Editing an antibody Fv against a Streptomyces tetratricopeptide repeat protein

The target is a tetratricopeptide repeat protein from Streptomyces, possibly a single domain of it. The site is mostly helical, with many glutamates interspersed among nonpolar patches and a few arginines.

Target sequence: MIRVLRGAGRAQAAVETCGDIMDALADPRHRDRIPPNVREFTVLTALYAVSFVHLDEERWEEAVEALRAVRGQFDARGWHKQAGKVHLHLAHALARLGEREEAAAEYRAVLAMEGDAPADVRDEAFAGLAALAAGRPPPLTRFSQ

Starting antibody Fv: VH: QVQLQESGPGLVKPSETLSLTCTVSGFSIGGRLWHWVRQAPGKGLEWLGVILWQEYVRYNTPFTSRLTISVDTSKNQFSLKLSSVTAADTAVYYCARIGNSRSTHWGQGTLVTVSS VL: EIVLTQSPDFQSVTPKEKVTITCRASQSVSSYLHWYQQKPDQSPKLLIKHASTLQSGIPSRFSGSGSGTDFTLTINSLEAEDAATYYCQQDKGVPLTFGQGTKLEIK

A model of the two together, with the target as the first chain:
């Protein structure tokens, strides 16, 4: 649902859909029927999806907050592909906010993942670090989930 | 210009519920991470939990059965309730946004004493 | 839970001397290690973000270093106003954790 709303340019509706998913998962009438690992996966993937809605709308601070919320969770679970993308897009948003040192740290976190992160994600992280060193905004970024 | 202000009773009886509200001014609370941290007299800082919105809350492990954090975006407030308090819950309670220097803000703290 | 252990717990220091405070994490926190200063009856104040990034308005005598599990806060040429308790804090994972604190006093 959130990806469909994002594709349609319905950012506010996508954020509201995320809230509805969270409310449904928290409902005591349903809580015992959803395995804890499925509930956690659904929460994290909804937050991740909504972060790209924020990125598309250039709401950099909101994107950073959503990406930070999932960053620790993805790293802890060994979800390497998603963790790499979280670090990369967090770095892009931080760079847009002028948080150069924090952005560099997140780009380096991607590179420290080595083969655990996809090669294209590492290439973008390296280009992002180079742009920061040159005092330039990050190169062209596609916010791909 | 962003300010966080804790409010609530400074004295709570044992076994009752400690209830605090953090009012945020100069900044909208929606879509951002908000923290509660406490410090017992003469002791170190202890992280209690964080809320992003009503459905995304994480609590420090010892508090998962007693702590509720909630948010009210219409009032630009977030709140803490700690049930079944004892003297060990006597502390200065801080609300905070934790980020870099531009996005890190702490309330002034409020002392809550648990005593009969 | 990631445990942060600071050393020393307490140090009495002569002005203008160099002070070094260490923080050891029970598992890697990468560079997600931050330093706070807290003076009596005040809220914590962020000094260093991401191991080594000095925050705006913090004197240049403060510096941080390290990554992974071993981190250091350094105060070059200590001033009387630096008497405070110093905390390391990690946000690599939830729960966020603080070190137990290092109290600095001036001789």
């Amino acid at each position: 649902m959130i990806r469909v709303l994002r594709g349609a340019g319905r950012a506010q509706a996508a954020v509201e859909t995320c809230g509805d998913i969270m409310d449904a998962l928290a409902d005591p009438r349903h809580r015992d029927r959803i395995p804890p690992n499925v509930r956690e996966f659904t929460v994290l993937t909804a937050l991740y999806a909504v972060s790209f809605v924020h990125l598309d709308e250039e709401r950099w601070e909101e994107a950073v907050e959503a990406l930070r919320a999932v960053r620790g969770q993805f790293d802890a679970r060994g979800w390497h592909k998603q963790a790499g993308k979280v670090h990369l897009h967090l770095a892009h948003a931080l760079a847009r906010l002028g948080e150069r040192e924090e952005a560099a740290a997140e780009y380096r976190a991607v590179l420290a993942m080595e083969g655990d992160a996809p090669a294209d994600v590492r290439d973008e992280a390296f280009a992002g670090l180079a742009a920061l060193a040159a005092g330039r905004p990050p190169p062209l970024t596609r916010f791909s989930q | 210009q962003v300010q966080l202000q804790e409010s609530g009773p400074g004295l709570v009886k044992p076994s009752e519920t400690l209830s605090l509200t953090c009012t945020v001014s100069g900044f909208s609370i929606g879509g951002r991470l908000w923290h509660w941290v406490r410090q017992a007299p003469g002791k170190g800082l202890e992280w209690l939990g964080v809320i992003l919105w009503q459905e995304y809350v994480r609590y420090n492990t010892p508090f998962t059965s007693r702590l509720t954090i909630s948010v009210d975006t219409s009032k630009n407030q977030f709140s803490l309730k700690l049930s079944s308090v004892t003297a060990a819950d006597t502390a200065v309670y801080y609300c905070a946004r934790i980020g870099n220097s531009r996005s890190t803000h702490w309330g002034q703290g409020t002392l809550v004493t648990v005593s009969s | 839970e990631i445990v942060l252990t600071q050393s020393p717990d307490f140090q009495s220091v002569t002005p203008k001397e160099k002070v070094t405070i260490t923080c050891r994490a029970s598992q890697s926190v990468s560079s997600y290690l931050h330093w706070y200063q807290q003076k009596p009856d005040q809220s914590p104040k962020l000094l260093i973000k991401h191991a080594s990034t000095l925050q705006s308005g913090i004197p240049s005598r403060f510096s941080g270093s390290g990554s992974g599990t071993d981190f250091t806060l350094t105060i070059n040429s200590l001033e009387a106003e630096d008497a405070a308790t110093y905390y390391c804090q990690q946000d690599k994972g939830v729960p966020l954790t603080f070190g137990q604190g290092t109290k600095l006093e001036i001789k």

Binder residues carry H: for the heavy chain or L: for the light chain, and residues without a prefix belong to the target. Numbering is sequential along each chain and follows no antibody scheme. All structures and binding effects here come from computation rather than measurement. Each variant is compared with the reference, the best design so far, which is initially the starting Fv.

Variant 1. L:T53R, in CDR-L2, ranks far worse. L:Thr53 rests against Glu101, so an arginine might seem well placed to pair with that acid, yet the model finds no reliable pose for the complex. The long side chain may not fit, but there are no new contacts to confirm this. Threonine stays.

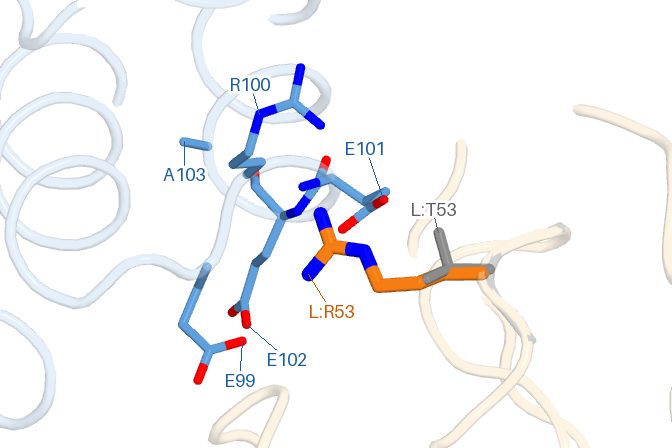
L:T53R overlaid on the reference pose near Glu99, Glu101 and Glu102, with the old side chain gray, the new one orange and target residues blue. Only one of the repeated predictions is pictured each time, with dashes for its possible hydrogen bonds; the description keeps to bonds found in a majority of the models.

Variant 2. With L:Y32F, in CDR-L1, predicted affinity increases. The tyrosine lies against Arg71 and Glu106 and hydrogen-bonds to His87 and Glu106. Phenylalanine gives up those bonds but packs against all of these residues and Ala109, suggesting that the ring matters more than the hydroxyl. Elsewhere, Glu102 gains a hydrogen bond to the H:Ser101 backbone and a salt bridge to L:Lys49, although that lysine also nears the like-charged Arg68. This variant becomes the reference.

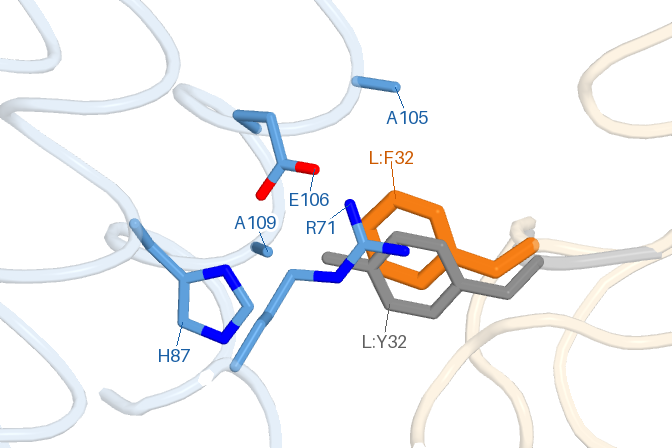
L:Y32F among Arg71, His87, Glu106 and Ala109.

Variant 3. H:Y56L, in CDR-H2, is much less likely to bind, by the model. H:Tyr56 contacts Val43, Leu47 and Ala69, and hydrogen-bonds to Gln73 and the Ala69 backbone. With leucine, no dependable binding arrangement emerges. A smaller aliphatic group probably cannot replace both the ring's reach and its polar tip, and the edit is dropped.

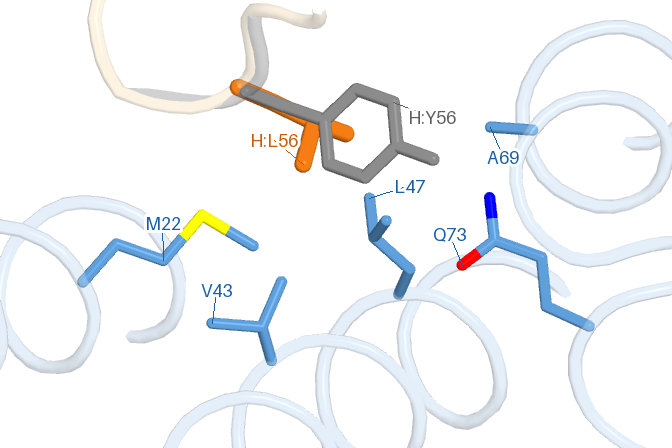
H:Y56L overlaid on the reference pose beside Val43, Leu47, Ala69 and Gln73.

Variant 4. L:V94F, in CDR-L3, is predicted to bind more tightly. Valine only grazes Gln73, whereas phenylalanine settles against Ala69, plausibly covering nonpolar surface that the shorter side chain cannot reach. Meanwhile H:Trp53 trades Met22 for Val15, and Glu102 gains a hydrogen bond from H:Ser101 while losing its salt bridge to L:Lys49. The reference now carries L:Y32F/L:V94F.

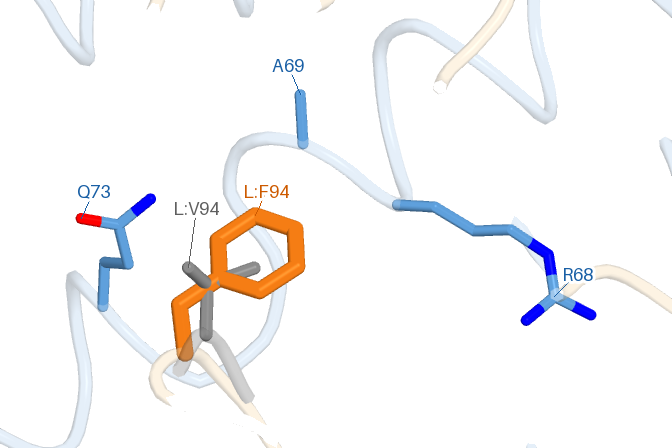
L:V94F beside Arg68, Ala69 and Gln73.

Variant 5. H:Y56F is predicted to be deleterious. The ring still meets Leu47 and Ala69, but the hydrogen bonds to Gln73 and the Ala69 backbone disappear, along with packing against Met22 and Val43. H:Glu55, H:Ser101 and H:Arg102 also lose contacts. Unlike the hydroxyl of L:Tyr32, this one appears to anchor its ring, so the tyrosine is kept.

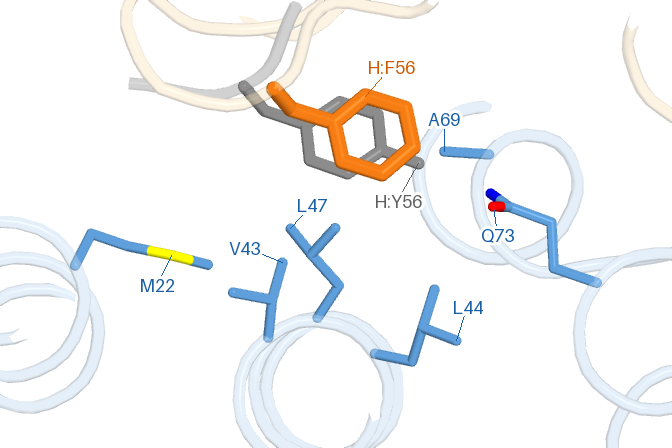
H:Y56F with Met22, Val43, Leu47, Ala69 and Gln73.

Variant 6. Predicted affinity decreases with H:R32Y, in CDR-H1. Arginine forms salt bridges with Glu61 and Glu62 and leans on Glu65. Tyrosine touches the same glutamates and hydrogen-bonds to Glu62, but offers no complementary charge. Neighboring H:Leu33 also loses its packing against Arg68 and Ala69, so the cost may reflect altered fit as well as charge. The reference stands.

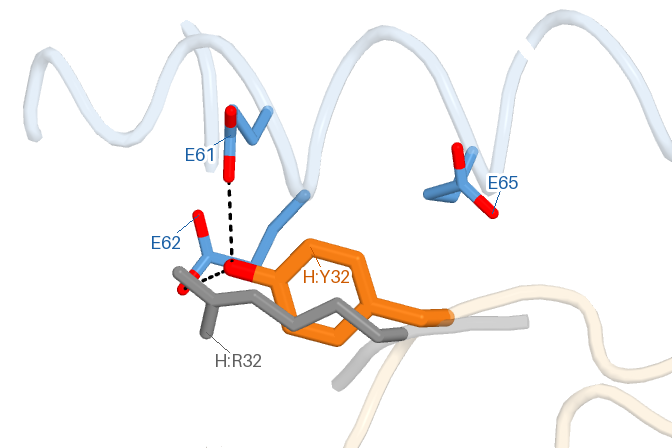
H:R32Y facing Glu61, Glu62 and Glu65.

Variant 7. H:R32K ranks far worse. Lysine preserves the positive charge and the Glu65 contact, but not the salt bridges to Glu61 and Glu62. Contacts also shift in CDR-H2, where H:Tyr56 loses Met22 and its bond to Gln73, H:Trp53 picks up Met22, and H:Glu55 moves from Gly19 to Ala26. The large penalty may owe much to this wider rearrangement. Arginine remains.

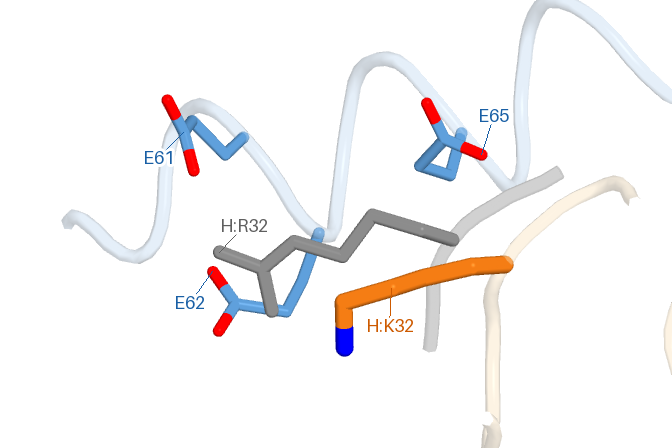
H:R32K beside Glu61, Glu62 and Glu65.

Variant 8. L:G93N, in CDR-L3, is predicted to be neutral. Glycine has only glancing contact with Arg71 and Gly72, and asparagine merely brushes Gly72, Asp75 and Ala76. The added amide seems to find no firm partner, and it is not carried forward.

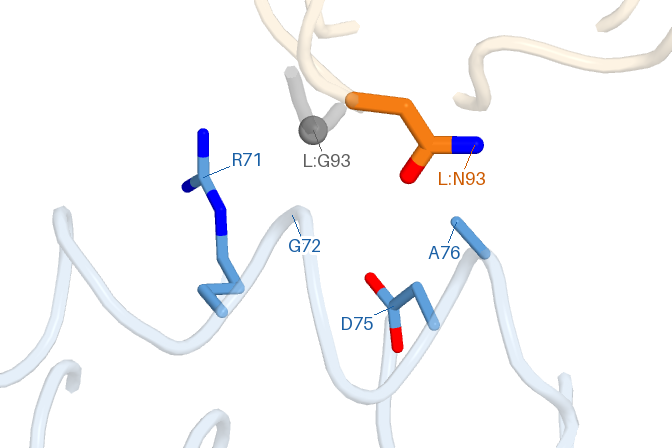
L:G93N near Arg71, Gly72, Asp75 and Ala76.

Variant 9. L:S31Y, in CDR-L1, leaves predicted affinity about the same. Serine scarcely reaches Ala105, while tyrosine lies against Arg108. A hydrogen bond between H:Ser101 and Glu102 is lost, which may offset the new packing. The reference keeps its serine.

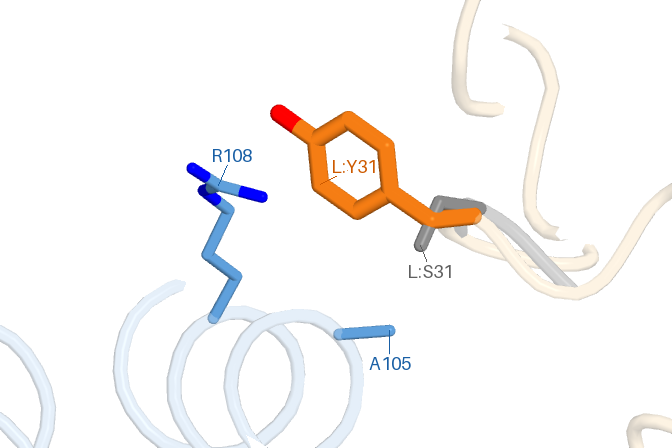
L:S31Y with Ala105 and Arg108.

Variant 10. H:N100S, in CDR-H3, ranks about level with the reference. Asparagine sits against Glu99 and Glu102, whereas serine only skims Glu102. The H:Arg97 salt bridge to Glu61 and an H:Ser101 bond to Glu102 also go. These contacts appear dispensable here, but the edit brings no gain and is left out.

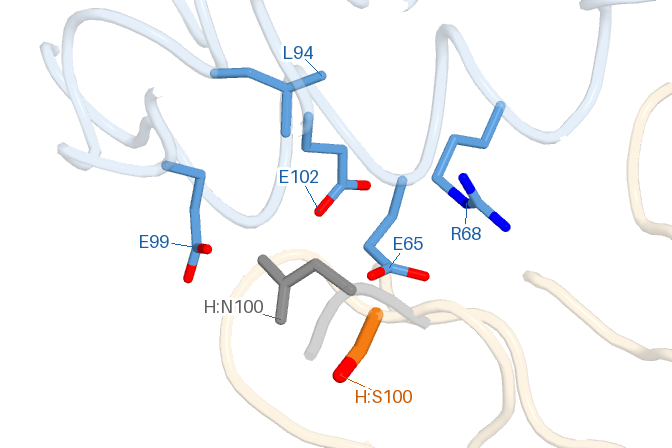
H:N100S near Arg68, Glu99 and Glu102.

Variant 11. H:L33E, in CDR-H1, is predicted to be strongly deleterious. Leucine packs against Arg68 and Ala69 while its backbone hydrogen-bonds to Glu65. The glutamate variant cannot be placed on the target with confidence. A likely reason is that it would partly bury a negative charge near Glu65, a cost that nearby Arg68 does not seem to repay. Leucine is retained.

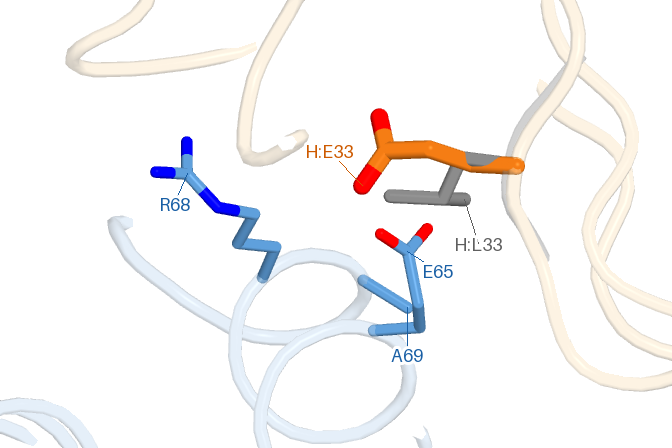
H:L33E overlaid on the reference pose beside Glu65, Arg68 and Ala69.

Variant 12. H:R102G, in CDR-H3, is predicted to bind more weakly. Arginine makes a salt bridge with Glu99 and a hydrogen bond to the Leu97 backbone, while glycine leaves only a faint contact with Glu99. Farther away, H:Tyr56 loses its hold on Met22 and Gln73. The missing charge pair and a more flexible loop could both contribute. The edit is discarded.

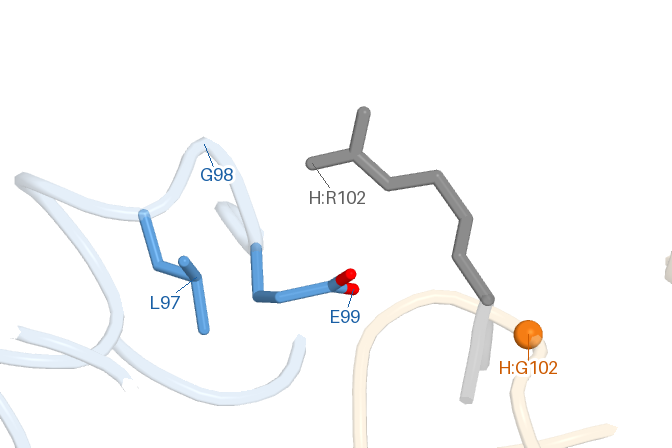
H:R102G alongside Leu97, Gly98 and Glu99.

Variant 13. H:R58S, in CDR-H2, ranks worse. Serine keeps arginine's hydrogen bond to Gln73 but loses the salt bridge with Glu40, which points to the charge pair as the more useful interaction. H:Leu33, H:Glu55 and H:Tyr56 also shed some packing, and a restored salt bridge between L:Lys49 and Glu102 apparently does not compensate. The reference is unchanged.

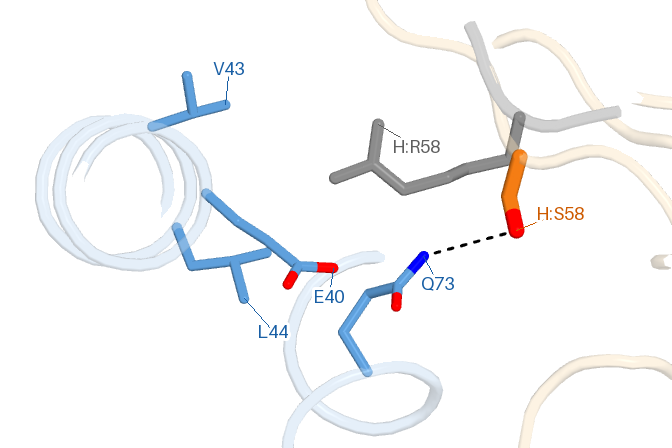
H:R58S with Glu40, Val43, Leu44 and Gln73.

Variant 14. By the model, H:N100R makes binding far less likely. Asparagine's neighbors, Glu99 and Glu102, look like natural partners for arginine, yet no trustworthy pose results. Since the smaller serine is tolerated, crowding is a plausible explanation, though no contacts are available to show it. Asparagine stays.

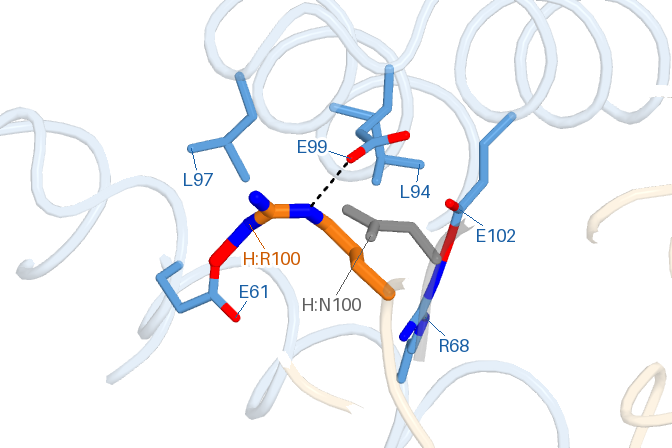
H:N100R overlaid on the reference pose near Arg68, Leu94, Glu99 and Glu102.

Variant 15. Predicted affinity is essentially unchanged by L:H50Y, in CDR-L2. Tyrosine rests on Glu102 and Ala105 just as histidine does, so either ring seems to serve. Elsewhere, the H:Ile98 and L:Lys92 backbones bond to Arg68 and Arg71 respectively, L:Lys49 pairs with Glu99, and H:Ser101 loses a bond to Glu102. These changes yield no clear advantage, and histidine is kept.

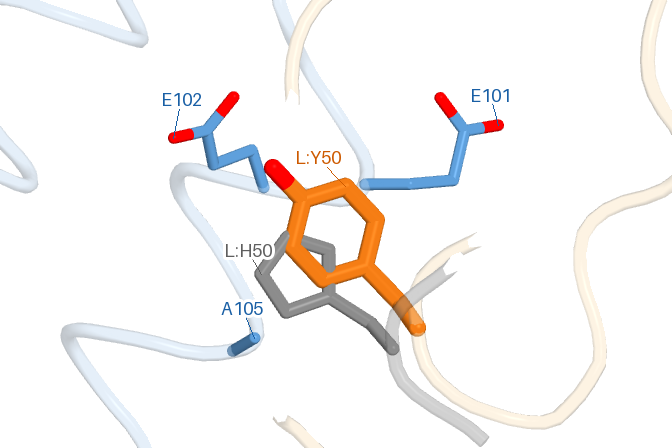
L:H50Y beside Glu101, Glu102 and Ala105.

Variant 16. L:S30F, in CDR-L1, is predicted to be beneficial. Serine has no consistent contact with the target, whereas phenylalanine reaches Ala109, Ala112 and Met113. Covering this nonpolar patch probably extends the interface next to L:Phe32, outweighing the lost hydrogen bond between H:Arg102 and the Leu97 backbone. The edit joins the reference.

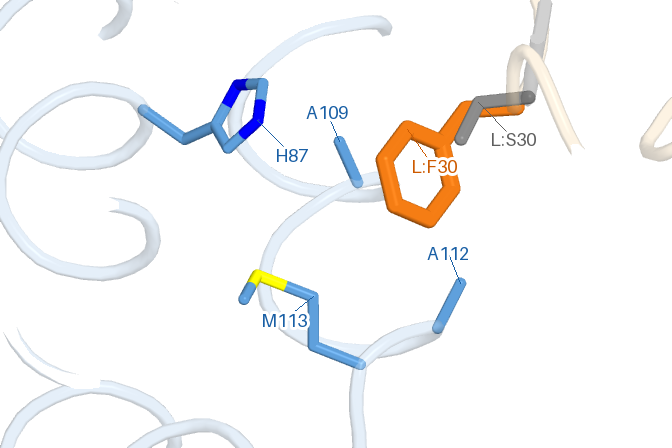
L:S30F with Ala109, Ala112 and Met113.

Variant 17. H:R32K, now made with L:Phe30 present, ranks about the same as the reference. Lysine again keeps Glu65 and loses the salt bridges to Glu61 and Glu62, and H:Arg97 also parts from Glu61. Unlike in variant 7, however, the CDR-H2 contacts hold. The added light-chain packing may steady the complex, which would make the need for these salt bridges depend on the rest of the design. The edit is not adopted.

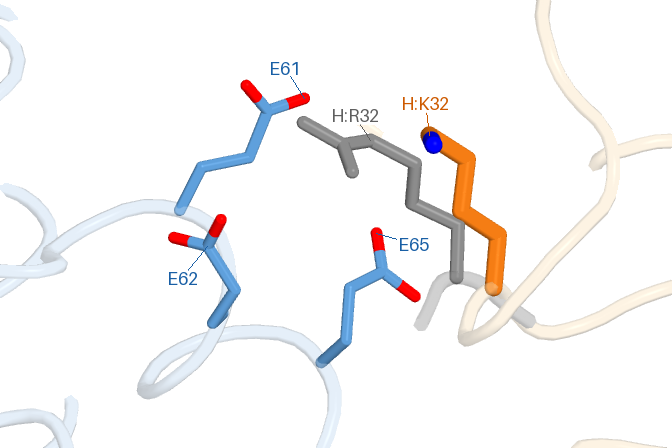
H:R32K near Glu61, Glu62 and Glu65.

The best design overall is L:S30F/L:Y32F/L:V94F, with the heavy chain unchanged. It ranks far better than the start, and its interface is predicted with confidence.

Final sequence: VH: QVQLQESGPGLVKPSETLSLTCTVSGFSIGGRLWHWVRQAPGKGLEWLGVILWQEYVRYNTPFTSRLTISVDTSKNQFSLKLSSVTAADTAVYYCARIGNSRSTHWGQGTLVTVSS VL: EIVLTQSPDFQSVTPKEKVTITCRASQSVFSFLHWYQQKPDQSPKLLIKHASTLQSGIPSRFSGSGSGTDFTLTINSLEAEDAATYYCQQDKGFPLTFGQGTKLEIK

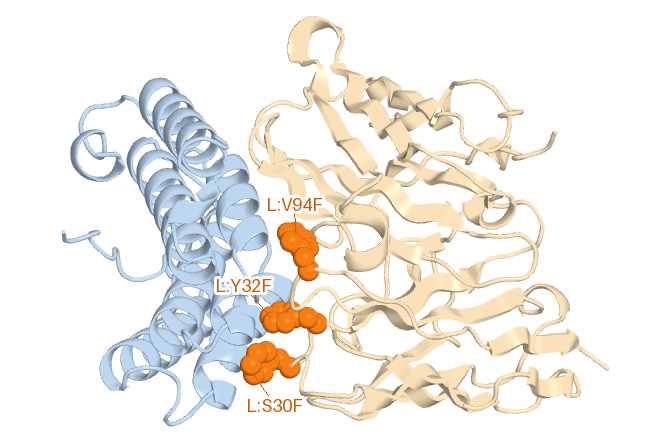
The whole final complex, with the target pale blue, the binder pale orange and the side chains of L:S30F/L:Y32F/L:V94F as orange spheres.

On the light chain, the predictions favor nonpolar rings where they can cover target surface: L:Phe30 on Ala109, Ala112 and Met113, L:Phe32 among Arg71, His87 and Ala109, and L:Phe94 on Ala69. Larger side chains bring no clear gain in place of L:Ser31, L:His50 or L:Gly93.

On the heavy chain, they favor H:Tyr56 with both its ring and its hydroxyl, nonpolar H:Leu33 against Arg68 and Ala69, and the long, positive side chains of H:Arg58 and H:Arg102 opposite Glu40 and Glu99. H:Arg32 is the safest choice beside Glu61 and Glu62, since lysine matches it in only one of the backgrounds tried.

The predictions argue against removing those arginines, trimming H:Tyr56 or replacing H:Leu33 with an acid. They also argue against adding arginine simply because a glutamate is close: at L:Thr53 and H:Asn100, this acidic surface is predicted to prefer a compact, uncharged side chain.